# Minibinder mutations against a DUF3301 domain-containing protein from Alphaproteobacteria

Target sequence: MELTAIGVLLGIGWVWYASMKAREKCHDTARDLCERMGVQLVDDTVSLSHLGIQRNGEGRLVFRRVYEFRYLDAEWILRDGTIILVGYTLESCLVHGQGAYH

Starting binder sequence: GPPPPEEDPDGNPLYVLLIDGELYRVPESEVEKAPEKVRRAIDKVERAKNGEDDAELYIDVKGLSPAAEFLIQFLLFFIILSHNN

All structures here are modeled, and every effect on binding is a prediction rather than a measurement.

## P9A and Y58L

Will the target be bound less tightly after the binder mutations P9A and Y58L?

Prediction: No, about equally tightly. In the binder's loops, A9 gives up proline's contact with target Y101, while L58 keeps target H50 but no longer reaches V66. New contacts from binder P5 to target M37 and V39 may compensate. The starting design remains the current lead.

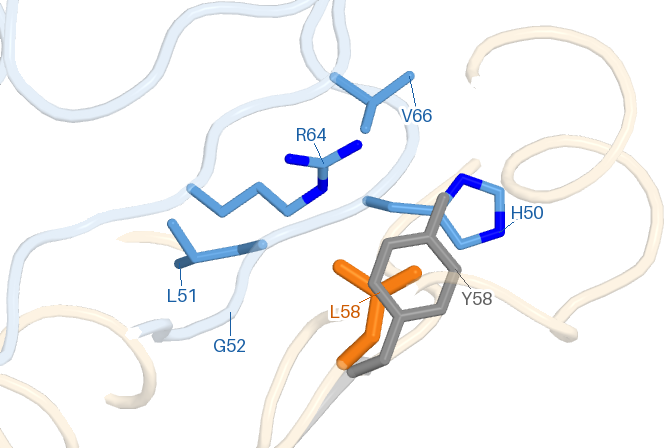
Y58L beside target H50 and V66, with the old side chain gray, the new one orange and target residues blue. Here and below, any dashes link polar atoms that lie close in one sampled model; the text follows the consensus of the predictions, so the two can differ.

## E6P and P9A

Do E6P and P9A raise binding?

Prediction: They don't; binding is essentially flat. Loop residue E6 has no stable partner, whereas P6 rests against target M37. A9 again loses target Y101, suggesting that this contact is dispensable or easily replaced.

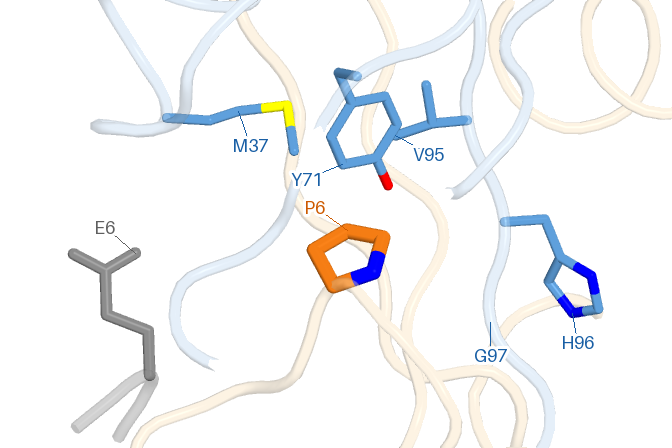
E6P near target M37 and Y71, with the old binder superimposed on the new pose.

## L23R and E56A

Would L23R with E56A be a gain or a loss for binding?

Prediction: A loss. On the binder's second strand, R23 touches target R36 as leucine does, but brings positive charge toward positive charge. Loop residue A56 keeps the backbone hydrogen bond to target I53 but forfeits glutamate's salt bridge with R55. Either change could be responsible.

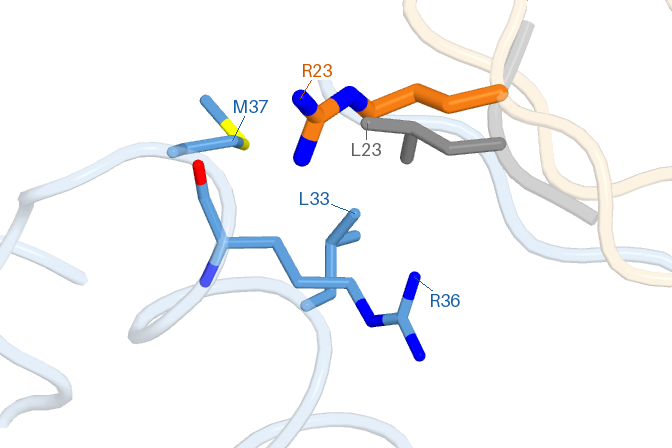
L23R beside target L33, R36 and M37.

## E6P and E7P

How does the E6P/E7P mutant compare with the current lead on binding?

Prediction: Roughly level. Neither loop glutamate holds the target steadily, and the prolines only graze it, P6 at A100 and P7 at E75, G99 and A100. Stiffening this peripheral stretch appears to offer little.

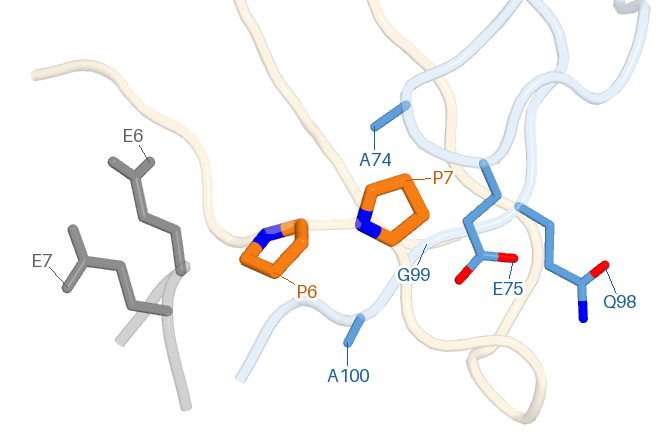
E6P and E7P near target E75, G99 and A100, with the old binder superimposed on the new pose.

## I59L

Will I59L loosen the binder's hold on the target?

Prediction: No, it holds about as tightly. Both isoleucine and leucine at this loop position hydrogen-bond to target L51 backbone to backbone, an interaction that needs no particular side chain.

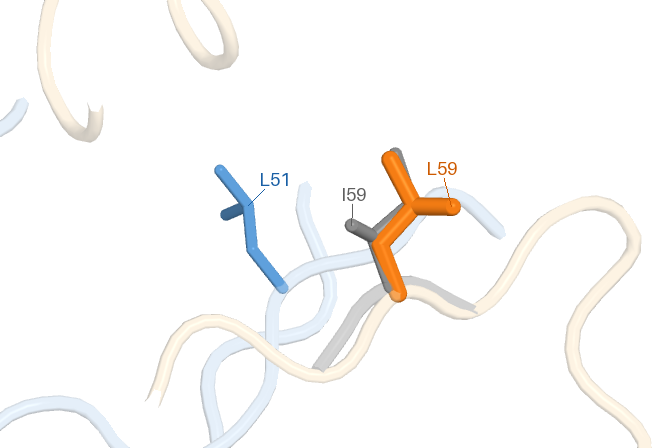
I59L beside target L51.

## Y58F

Does Y58F raise binding?

Prediction: It does, and this mutant becomes the current lead. Phenylalanine lies against target H50 and V66 just as tyrosine does, so the contacts alone don't explain the gain. Plausibly, the ring suits this spot while the hydroxyl is costly to shield from water. The earlier leucine also lacks a hydroxyl, but misses V66.

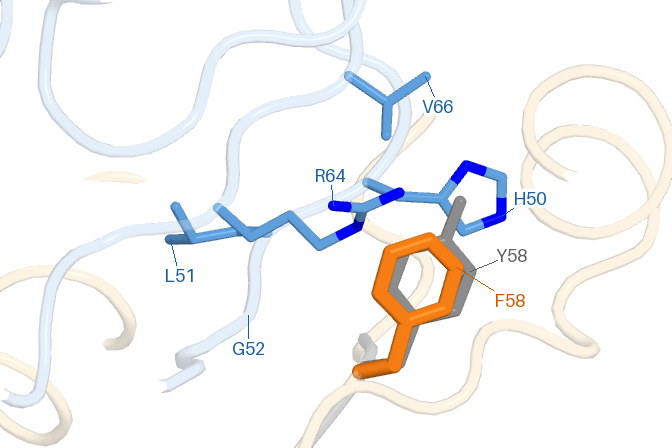
Y58F beside target H50 and V66.

## E6Y and A55V

Would E6Y with A55V be a gain or a loss for binding?

Prediction: A loss. E6, which touches target Y101 in the current lead, becomes a tyrosine against target M37. Loop residue A55 only brushes target I53, Q54 and R64, whereas valine presses against Q54 and R64. Crowding there is possible, but the mutations are not tested separately.

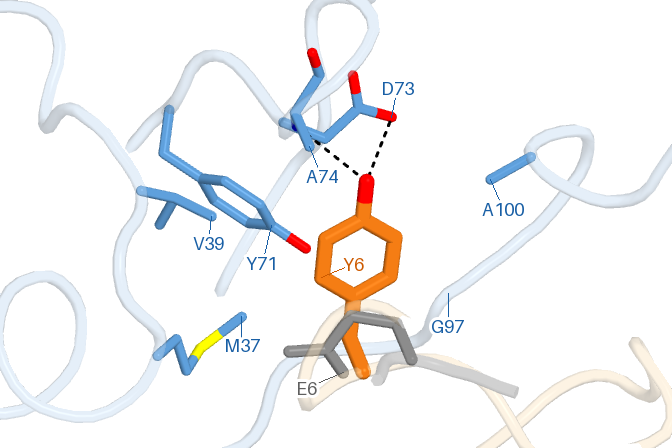
E6Y near target M37, V39 and Y71.

## K44M and A48D

How does the K44M/A48D mutant stack up against the current lead?

Prediction: Behind it. In the binder's first helix, M44 trades lysine's salt bridge with target E91 for uncharged contact with I84 and E91. D48 adds a hydrogen bond to target H50, but places a charge against nonpolar V66, which binder F58 stops touching. Both the lost ion pair and the misplaced charge are plausible costs.

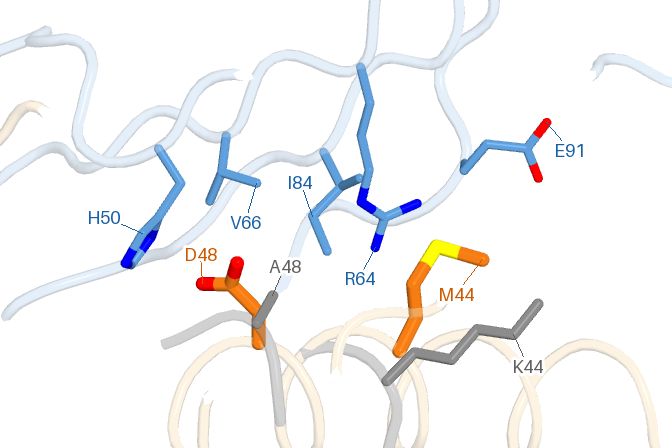
K44M and A48D among target H50, V66, I84 and E91.

## E6M and Q73H

Will the target be bound less tightly after E6M and Q73H?

Prediction: No, about equally tightly. M6 loses target Y101. In the binder's second helix, H73 keeps glutamine's contact with target L51, adds V15 and F63, and hydrogen-bonds to R65. Binder I72 meanwhile loses L51, which may offset these additions.

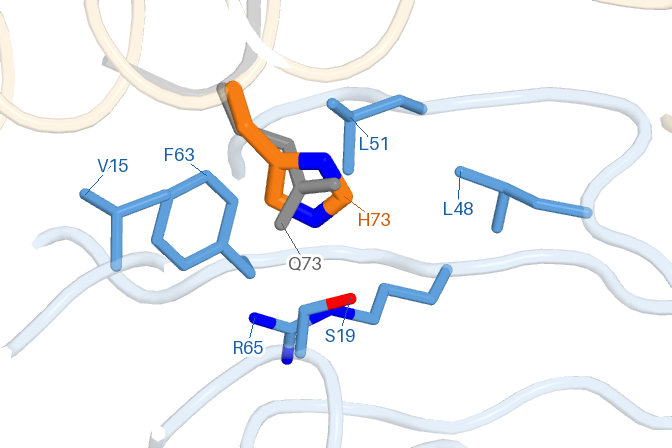
Q73H among target V15, L51, F63 and R65.

## E6D

Does E6D raise binding?

Prediction: It doesn't; binding is nearly unchanged. Aspartate keeps the negative charge but, being shorter, has no lasting contact with target Y101. That contact apparently contributes little.

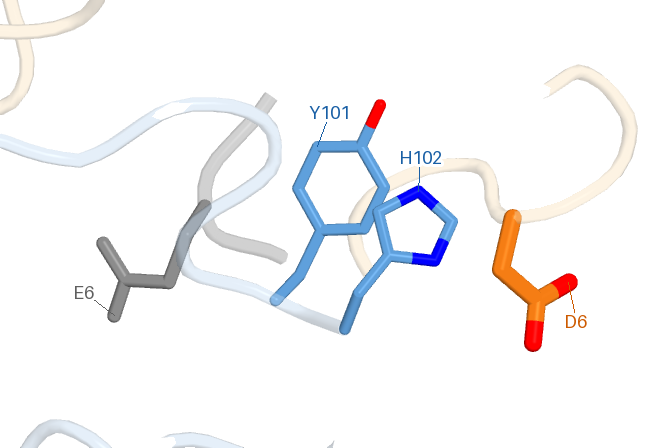
E6D near target Y101 and H102, with the old binder superimposed on the new pose.

## V45S and L57W

Would V45S with L57W be a gain or a loss for binding?

Prediction: A large loss. In the first helix, V45 nestles among target T82, I84 and L94, while the smaller serine retains only L94. Loop residue W57 preserves leucine's contact and backbone hydrogen bond with target I53. An underfilled site at 45 is a likely cost, though tryptophan's bulk may contribute.

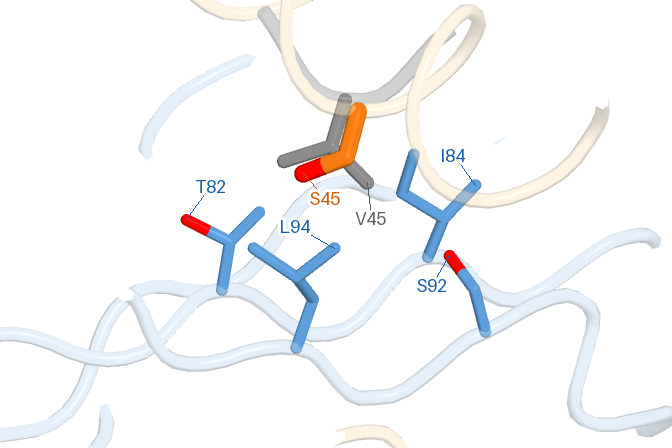
V45S beside target T82, I84, S92 and L94.

## A55L and D60Y

How does the A55L/D60Y mutant fare against the current lead?

Prediction: Far behind it. L55 extends to target Q54 and R64, and loop residue Y60 touches target H50 as aspartate does. Binder D53 loses its packing with target R64, and binder E56 its backbone hydrogen bond with target I53. Leucine may be wedging the loop away, although D60Y could share the blame.

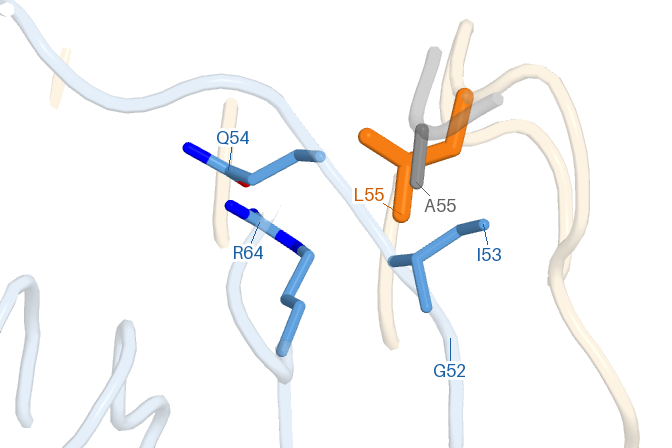
A55L beside target I53, Q54 and R64.

## E6Q and V45T

Will E6Q and V45T weaken binding?

Prediction: No, they strengthen it, and both pass into the current lead. Q6 loses target Y101. Threonine, branched like valine, keeps target T82, I84 and L94 and adds a hydrogen bond to S92. Preserved shape plus a satisfied hydroxyl, a combination serine does not achieve, is the likelier explanation, but V45T is never tested alone.

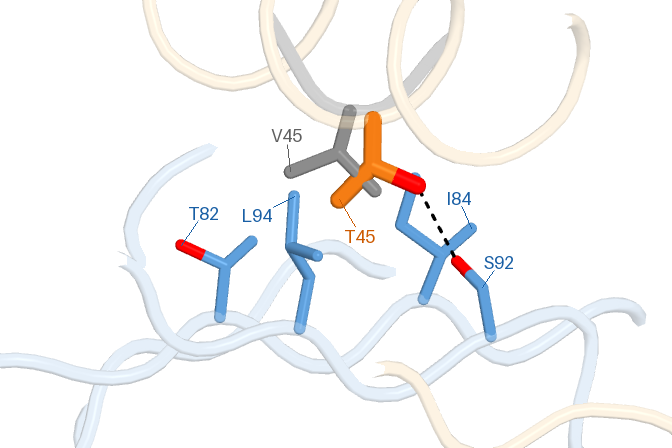
V45T beside target T82, I84, S92 and L94.

## I59V

Does I59V raise binding?

Prediction: It doesn't; binding stays about flat. Valine, like isoleucine and leucine, maintains the backbone hydrogen bond to target L51. This position seems indifferent among these aliphatic side chains.

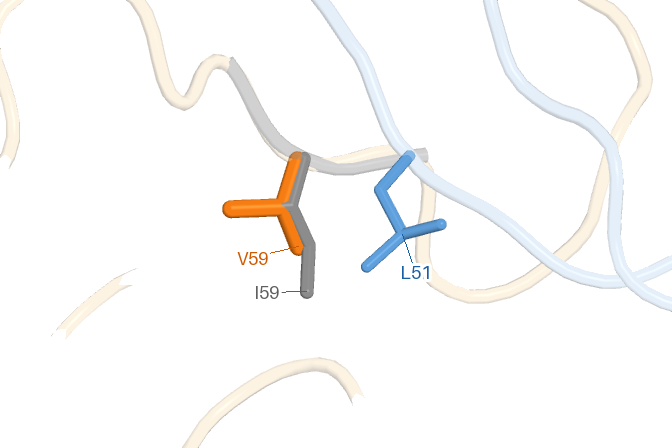
I59V beside target L51.

## Y15I

Would Y15I be a gain or a loss for binding?

Prediction: Neither one. On the binder's first strand, isoleucine covers target L94 and H96 as tyrosine does, so an aromatic ring seems unnecessary here. The current lead keeps Y15.

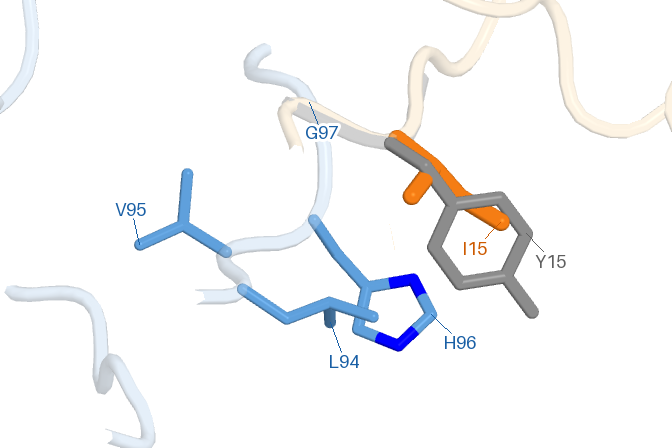
Y15I beside target L94 and H96.

## Q6V and A55M

How does the Q6V/A55M mutant compare with the current lead?

Prediction: Far behind it. V6 only skims target Y101, where glutamine has no stable contact. M55 reaches target Q54 and R64, while binder L18, I19 and I42 lose packing against target C93, S92 and L94, respectively. Every mutant enlarging A55 falls behind, which suggests limited room, although each carries a second mutation.

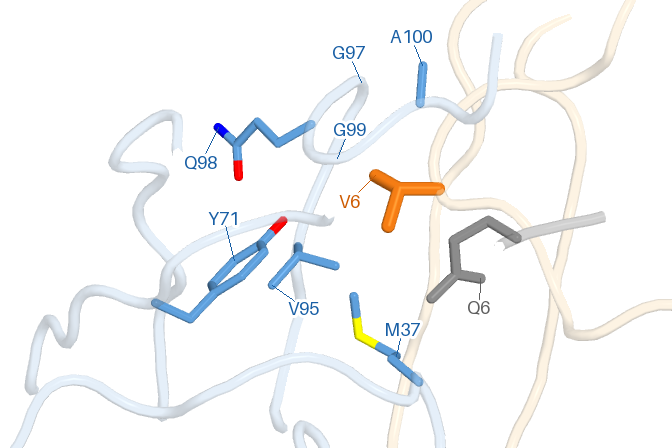
Q6V near target M37, G99 and A100, with the old binder superimposed on the new pose.

## K44R and E46I

Will the target be bound less tightly after K44R and E46I?

Prediction: No, more tightly, and both mutations are kept. In the current lead, K44 lies near the like charge of target R64, and arginine does too. Along the same helix, I46 takes over glutamate's contact with target L94. A nonpolar side chain should suit leucine better than a carboxylate does, but the contacts are unchanged and neither mutation is isolated.

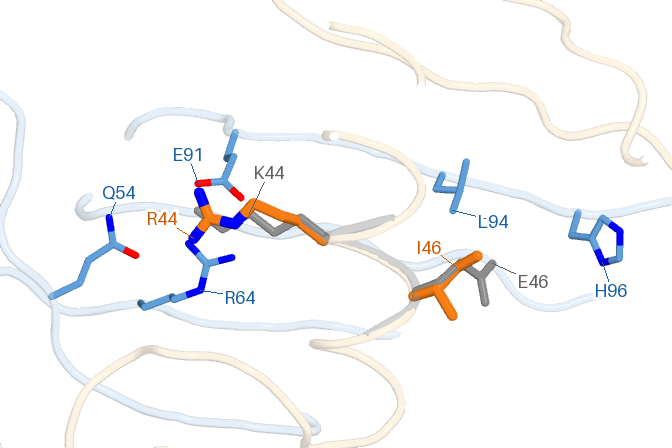
K44R and E46I near target R64, E91, L94 and H96.

## The resulting design

The best design overall combines E6Q, K44R, V45T, E46I and Y58F. It is predicted to bind far better than the start, with a confidently modeled interface.

Final sequence: GPPPPQEDPDGNPLYVLLIDGELYRVPESEVEKAPEKVRRAIDRTIRAKNGEDDAELFIDVKGLSPAAEFLIQFLLFFIILSHNN

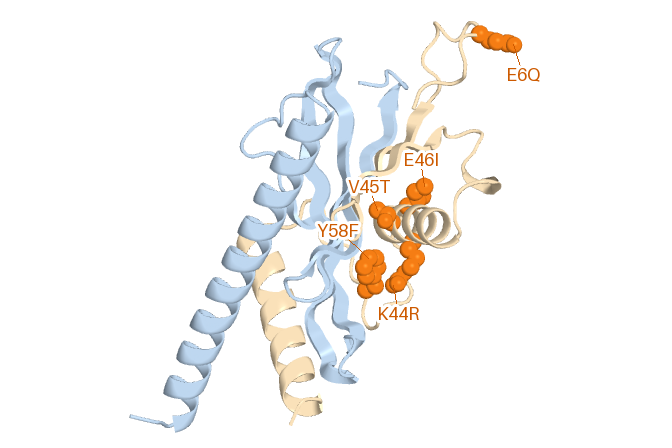
The final complex, with the target pale blue, the binder pale orange and side chains that differ from the start as orange spheres.

## What this target wants

The predictions favor a binder that pairs with the target's strands through backbone hydrogen bonds. Binder L14, V16 and L18 meet target G97, V95 and C93, while binder E56, I59 and V61 meet target I53, L51 and S49. In the second helix, F70, F74 and F77 cover the target's helix from G11 to W16, and L76 and I80 lie against target I53 and F63. These nonpolar helix residues are never mutated, so their importance is inferred from structure.

Among the tested positions, the clearest preference is a hydroxyl-free aromatic ring at binder 58, against target H50 and V66. The favored designs also have threonine at 45, filling the T82/I84/L94 site while bonding to S92, and the best pairs nonpolar I46 against target L94 with a positive residue at 44. Binder positions 6, 7, 9, 15, 59 and 73 appear more tolerant.

The predictions argue against enlarging binder A55, shrinking 45 to serine, placing arginine at 23 or aspartate at 48, and removing the charge at 44 or 56. Each warning comes from a double mutant, so L57W and D60Y also remain suspect.